Mutating a minibinder against ribosomal protein uL13

The target is large ribosomal subunit protein uL13 from Coxiella burnetii.

Target sequence: MATYMANAKTVSPRWLLVNAEGKTLGRLASRIAAILRGKHKAEFTPHVDAGDFVVVINVDKLKVTGNKTQDKQYHHHSGYPGGLKTINFADLQAKKPQRILELAIKGMLPKGPLGRQLYRKLKIYAGDQHPHQAQQPELIDL

Starting binder: GEAKEEIQAIYDTFAEEMAEEEEEQLEEVAEEGGPDAEERRAEIIENFAESFENMQEFYEEELEEAD

The two are predicted to dock like this:
Amino acid sequence: MATYMANAKTVSPRWLLVNAEGKTLGRLASRIAAILRGKHKAEFTPHVDAGDFVVVINVDKLKVTGNKTQDKQYHHHSGYPGGLKTINFADLQAKKPQRILELAIKGMLPKGPLGRQLYRKLKIYAGDQHPHQAQQPELIDL
Amino acid sequence: GEAKEEIQAIYDTFAEEMAEEEEEQLEEVAEEGGPDAEERRAEIIENFAESFENMQEFYEEELEEAD
């Protein structure tokens, strides 16, 4: 159906559903950012907008790895004294689950208007409910 | 302050997990192989290098404003 492609670009952006339960922060954030940026497509098609919206649920059930961070003194990525790493990531995740994922994904997006546009397509929710039922987001496994 | 410590903890955890995710994606490409494996590998490396730069700059700004 050749004419279908011309119509679909304006009326049915893709909505994806991601269940954060059991995923680590780095895995989830990097894969969501790639989806938002459209990195799986060639840059030679700048007029093709993926238009994907990403709904993330159960962010409060993100896999916790904070205690192990205290045992891993990894290199120069942080550039600060190791004593500051004693904050328990699990407690922070329990207090501010949406904020953690928000900061991680925003940090991976481009700066400026493009990044803000991409971030607007991201909807993060701590529980298993979201207000986008009418959009029928498609569950994907990251 | 407390806000600054929280932001630093998020950055440290995220940077570590991002490095682990990059390694996992590189291993996956190596195992799958195929005619475009080298191109896919190079793209992963570039994407994560870009992401680390953006992340570092973003979190430096967040840390400065957390006071």

All structures and outcomes here are computed predictions, and no binding was measured.

The first step changes N to M at position 54, in the binder's second helix. The starting design has no reliable placement on the target, so N54 has no assignable contacts. The calculation probably disfavors the mutation. The binder remains unplaced, leaving no contacts to explain the result, and the start stays as the baseline.

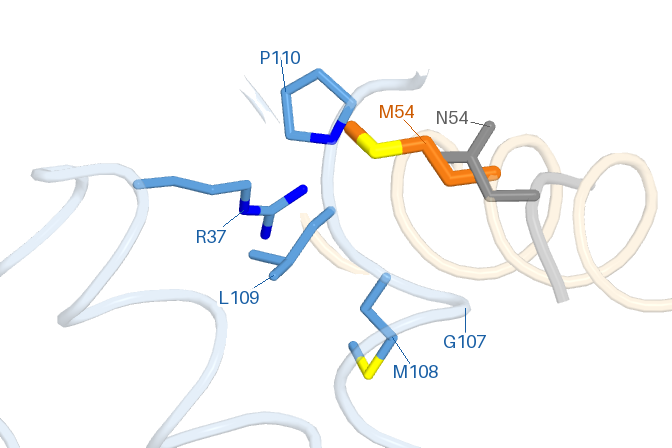
N to M at position 54, with the old side chain gray, the new one orange, and target R37 and G107 to P110 blue. These views use one predicted model apiece and draw its polar contacts as dashes; a bond that most other predictions lack is treated as absent in the text.

Step 2 changes Y to F at position 59, another second-helix residue without defined partners. The modelled interaction gets stronger, and F59 joins the baseline. The binder now settles into a definite position, with F59 against target L103. Removing the hydroxyl probably suits the ring to this nonpolar neighbor.

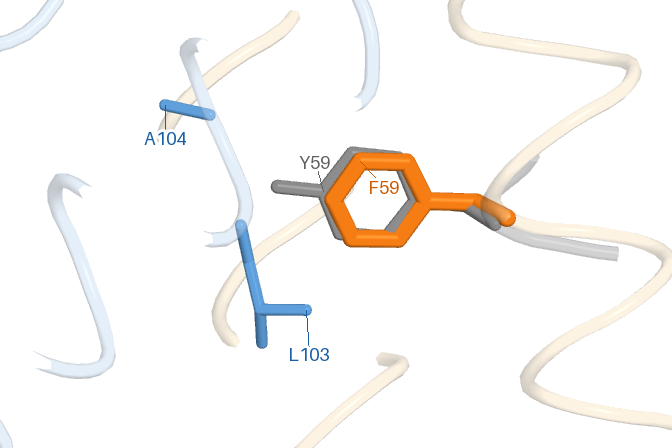
Y to F at position 59, beside target L103 and A104.

Step 3 combines N to V at position 54, E to W at 57 and E to W at 61. Binder N54 grazes target G107 to P110, while E57 brushes target K111 and E61 forms a salt bridge with it. The calculation disfavors the set, which is dropped. The docking becomes uncertain, perhaps because two bulky neutral rings replace the acids facing that lysine, although the valine could also contribute.

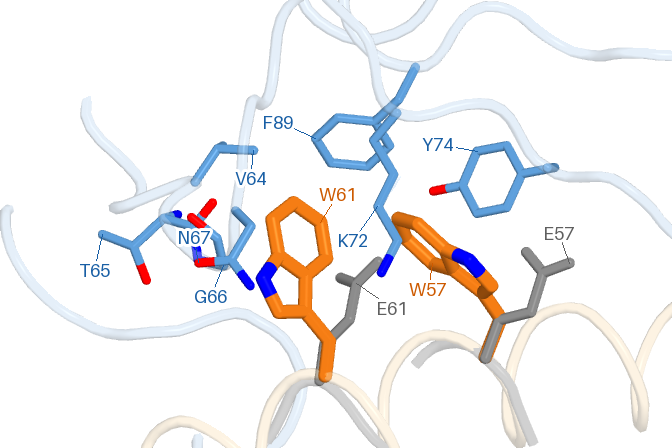
E to W at positions 57 and 61, with the old binder overlaid on the new pose near target V64 to N67, K72, Y74 and F89.

Step 4 makes E to H at position 17, M to G at 55 and E to Y at 61. Binder E17 hydrogen bonds to the backbone of target L25 and G26, M55 rests on target G107 and shares a backbone hydrogen bond with it, and E61 pairs with target K111. The modelled interaction weakens, so the baseline holds. No dependable arrangement emerges. The lost acids and a helix-loosening glycine are all plausible causes.

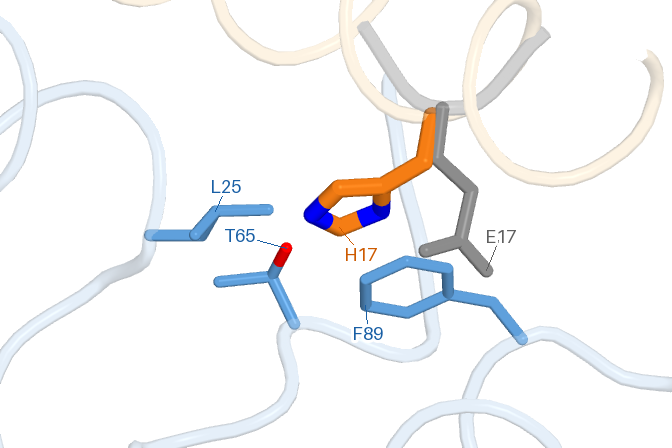
E to H at position 17, with the old binder superposed on the new pose and target L25, T65 and F89 shown.

Step 5 changes E to L at position 21 in the first helix. The glutamate lies against target G26 and R27 and forms salt bridges with R27 and R31. Leucine is disfavored by the calculation and is not kept. The binder loses its defined placement, suggesting that this arginine pair needs a negative partner that leucine cannot supply.

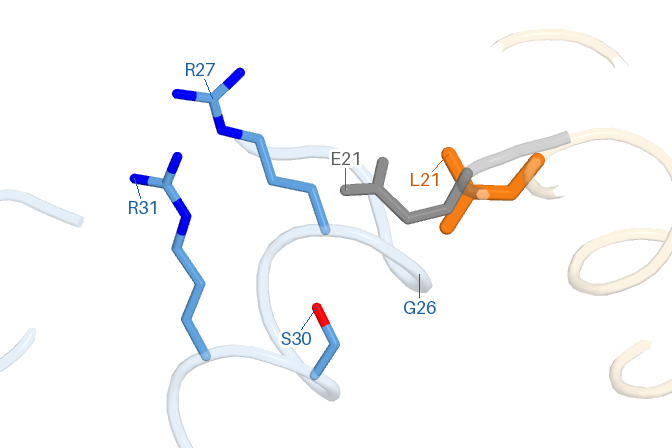
E to L at position 21, with target G26, R27, S30 and R31.

Step 6 brings E to Q at positions 16 and 17, plus N to M at 54. Binder E16 has no consistent partner, E17 bonds to the target backbone at L25 and G26, and N54 skims the target's G107 to P110 stretch. The modelled interaction is weaker, and the baseline stands. Placement is again unresolved. A neutral amide at 17 may hold the backbone less well, but its effect is not isolated.

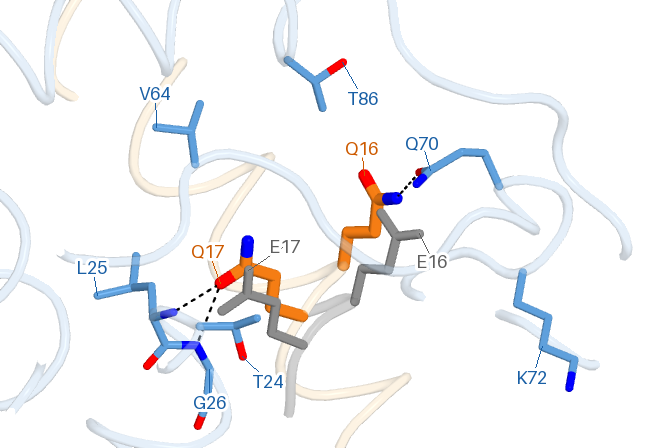
E to Q at positions 16 and 17, with target residues including L25, G26, V64 and K72.

Step 7 changes N to R at position 47, F to L at 48 and N to L at 54. Binder N47 hydrogen bonds to target K39, F48 sits on target S30, and N54 lightly meets target G107 to P110. This combination is disfavored by the calculation and discarded. No clear complex is predicted. Repulsion between the new arginine and target K39 is one possible reason.

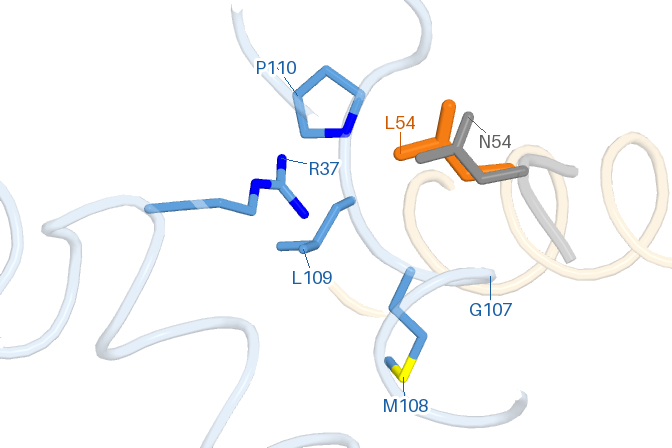
N to L at position 54, with target R37 and G107 to P110.

Step 8 introduces Q to D at position 25, S to F at 51 and F to Q at 58. Binder Q25 has marginal contact with target S30 and R31, as S51 does with target G107 and M108. F58 covers target L103, K106 and G107. The modelled interaction gets weaker, and none of the mutations is retained. The binder's position becomes indeterminate, possibly through crowding at 51 or lost aromatic packing at 58.

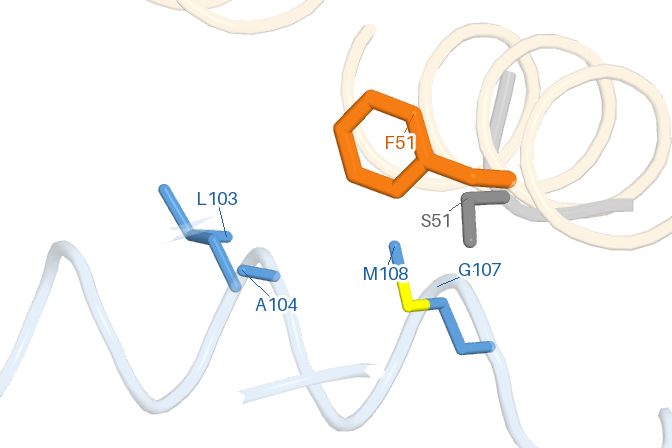
S to F at position 51, with the old binder overlaid on the new pose beside target L103, A104, G107 and M108.

Step 9 joins M to Y at position 55, F to R at 58 and E to W at 61. In the baseline, M55 meets target G107, F58 lies across target L103, K106 and G107, and E61 pairs with target K111. The calculation strongly disfavors the variant, leaving the baseline unchanged. There is no trustworthy docking. Adding positive charge and removing an acid near two target lysines may be costly, as may the ring at 55.

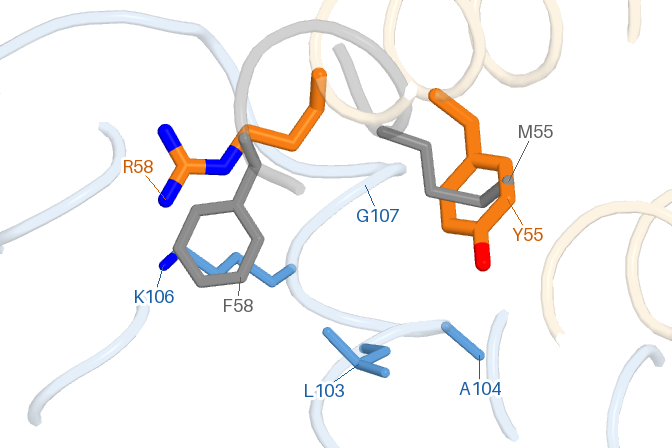
M to Y at position 55 and F to R at 58, with target L103, A104, K106 and G107.

Step 10 changes only M to Q at position 55, where methionine packs and backbone-bonds with target G107. The modelled interaction weakens, so M55 stays. The variant finds no settled position. Glutamine could make the same backbone bond, so the nonpolar side chain is probably what matters.

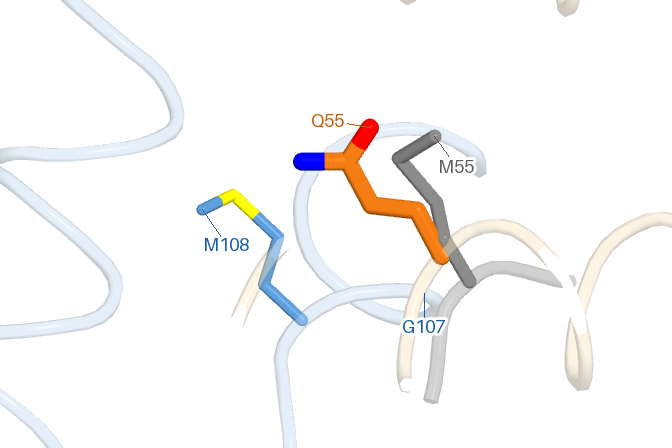
M to Q at position 55, next to target G107 and M108.

Step 11 changes T to W at position 13, whose threonine touches target F89. The calculation is essentially indifferent, and the baseline keeps T13. The tryptophan reaches target L25, V64, F89 and I100, and the binder shifts. Its E5, I10 and Y11 gain contacts with target K85, L103 and H76 respectively, while its F14 loses target G26, A29 and M108. These gains and losses may cancel.

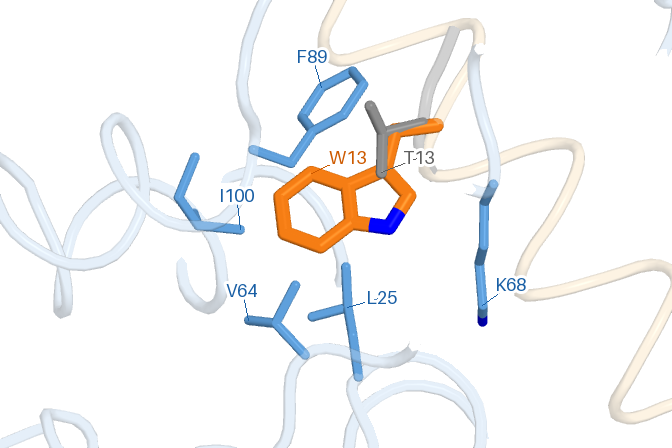
T to W at position 13, among target L25, V64, K68, F89 and I100.

Step 12 changes E to Y at position 5, early in the first helix, where the glutamate has no persistent contact. The modelled interaction becomes much stronger, and Y5 enters the baseline. The tyrosine lies against target Y74, H75, H76, K85 and I87, while binder E2 gains a salt bridge to target R99 and contact with L103. An uncharged residue probably lets this end of the helix settle onto the target's strands.

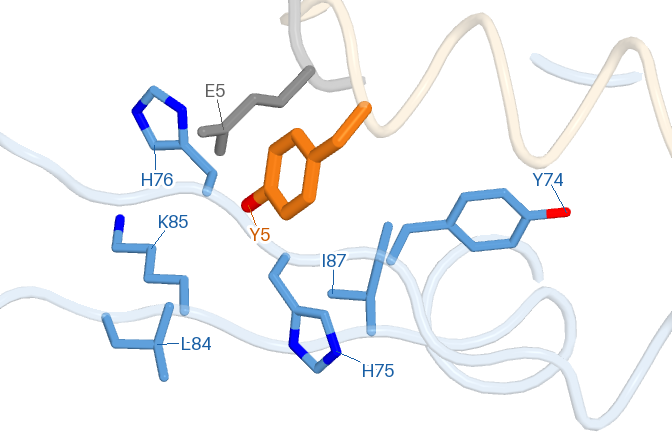
E to Y at position 5, with target Y74 to H76, L84, K85 and I87.

Step 13 combines A to L at position 9, T to V at 13 and F to L at 14. Binder A9 touches target Y74, T13 touches target Q70 and F89, and F14 meets target L25, G26, A29, A104 and M108. The calculation favors the trio, which becomes the baseline. L9 spans target K72, Y74, I87, N88 and L92, V13 meets target V64, K72 and F89, and L14 keeps target L25, A104 and M108. Binder E16 gains a salt bridge to target K72, though Y5 leaves target Y74 and H75. The aliphatic face probably fits better, but no single mutation can be credited.

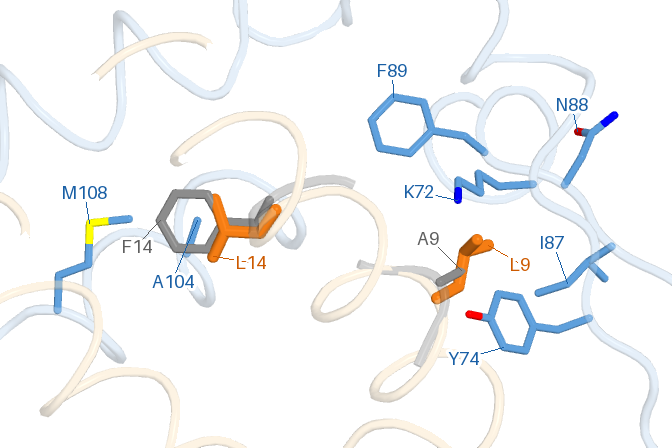
A to L at position 9 and F to L at 14, with target residues including Y74, I87, A104 and M108.

Step 14 makes Q to W at position 8, L to F at 14 and E to D at 20. Binder Q8 rests on target Y74, L14 contacts target L25, A104 and M108, and E20 bonds with target T65 and K68. A weaker modelled interaction results, and the set is dropped. The new residues keep all these partners, and F14 adds target A29, so local contacts explain little. Binder E2 does lose target K96, R99 and L103.

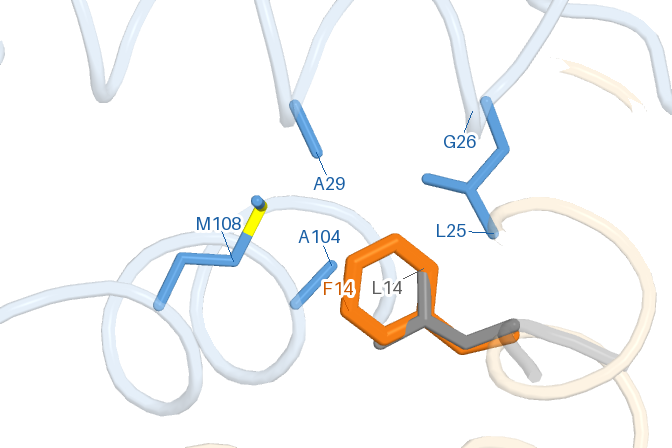
L to F at position 14, with target L25, G26, A29, A104 and M108.

Step 15 changes Y to A at position 5, where the ring now touches target H76 and I87. The modelled interaction is about unchanged, and Y5 remains. Alanine contacts target Y74 and I87. Binder G1, E6 and L9 pick up target H76, I87 and F89 respectively, while E2 loses target K96, R99 and L103. The ring thus seems dispensable here, and the earlier gain may owe much to removing glutamate.

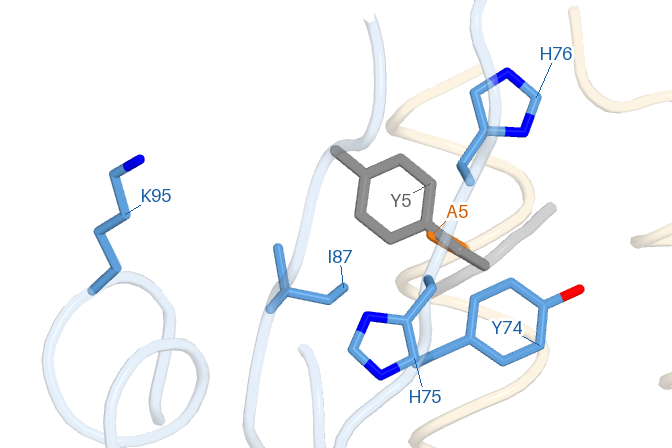
Y to A at position 5, with target Y74 to H76, I87 and K95.

Step 16 changes S to L at position 51, where serine hydrogen bonds to target R37 and touches M108. The calculation shows no real preference, so S51 stays. Leucine lies against target S30, R37 and M108, with small contact changes along the binder's first helix. Extra packing may offset the lost hydrogen bond.

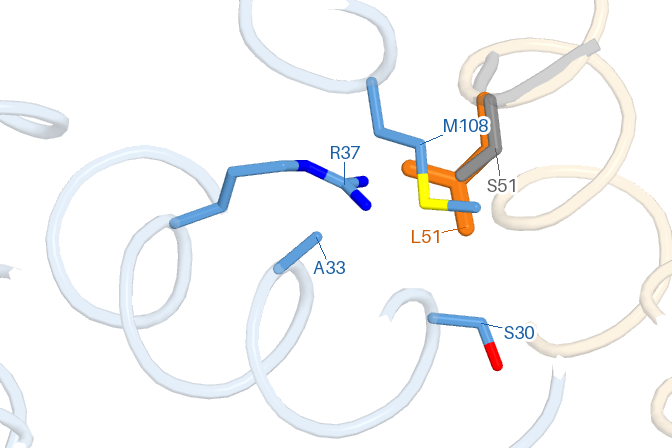
S to L at position 51, with target S30, A33, R37 and M108.

The best design is the baseline from step 13, carrying Y5, L9, V13, L14 and F59. Its modelled interaction is far stronger than that of the start, and its interface is predicted with confidence.

Final binder: GEAKYEIQLIYDVLAEEMAEEEEEQLEEVAEEGGPDAEERRAEIIENFAESFENMQEFFEEELEEAD

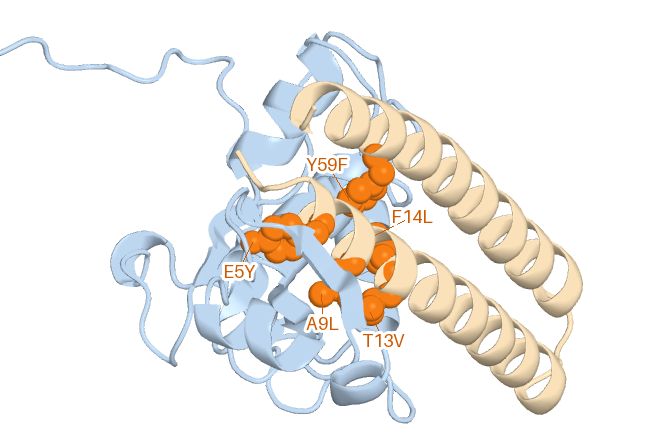
The final complex, with the target pale blue, the binder pale orange and side chains that differ from the start as orange spheres.

The predictions favor a binder with a nonpolar center bordered by acids. On the first helix, that means an uncharged residue at 5 near target I87, and aliphatic residues at 9, 13 and 14, tested as a group, over target L92, F89, L25 and M108. On the second helix, they favor methionine over glutamine at 55, by target G107 and M108, and phenylalanine over tyrosine at 59, which joins binder F58 on target L103.

Among the acids, binder E21 beside target R27 and R31 has the most direct support. E17 at the target's L25 and G26 backbone and E61 at target K111 also appear worth keeping, although they, like F58, were changed only in combinations. The predictions argue against removing these acids, returning glutamate to position 5, or making 55 or 58 polar. Extra bulk alone, as tryptophan at 13 or leucine at 51, brings no computed gain.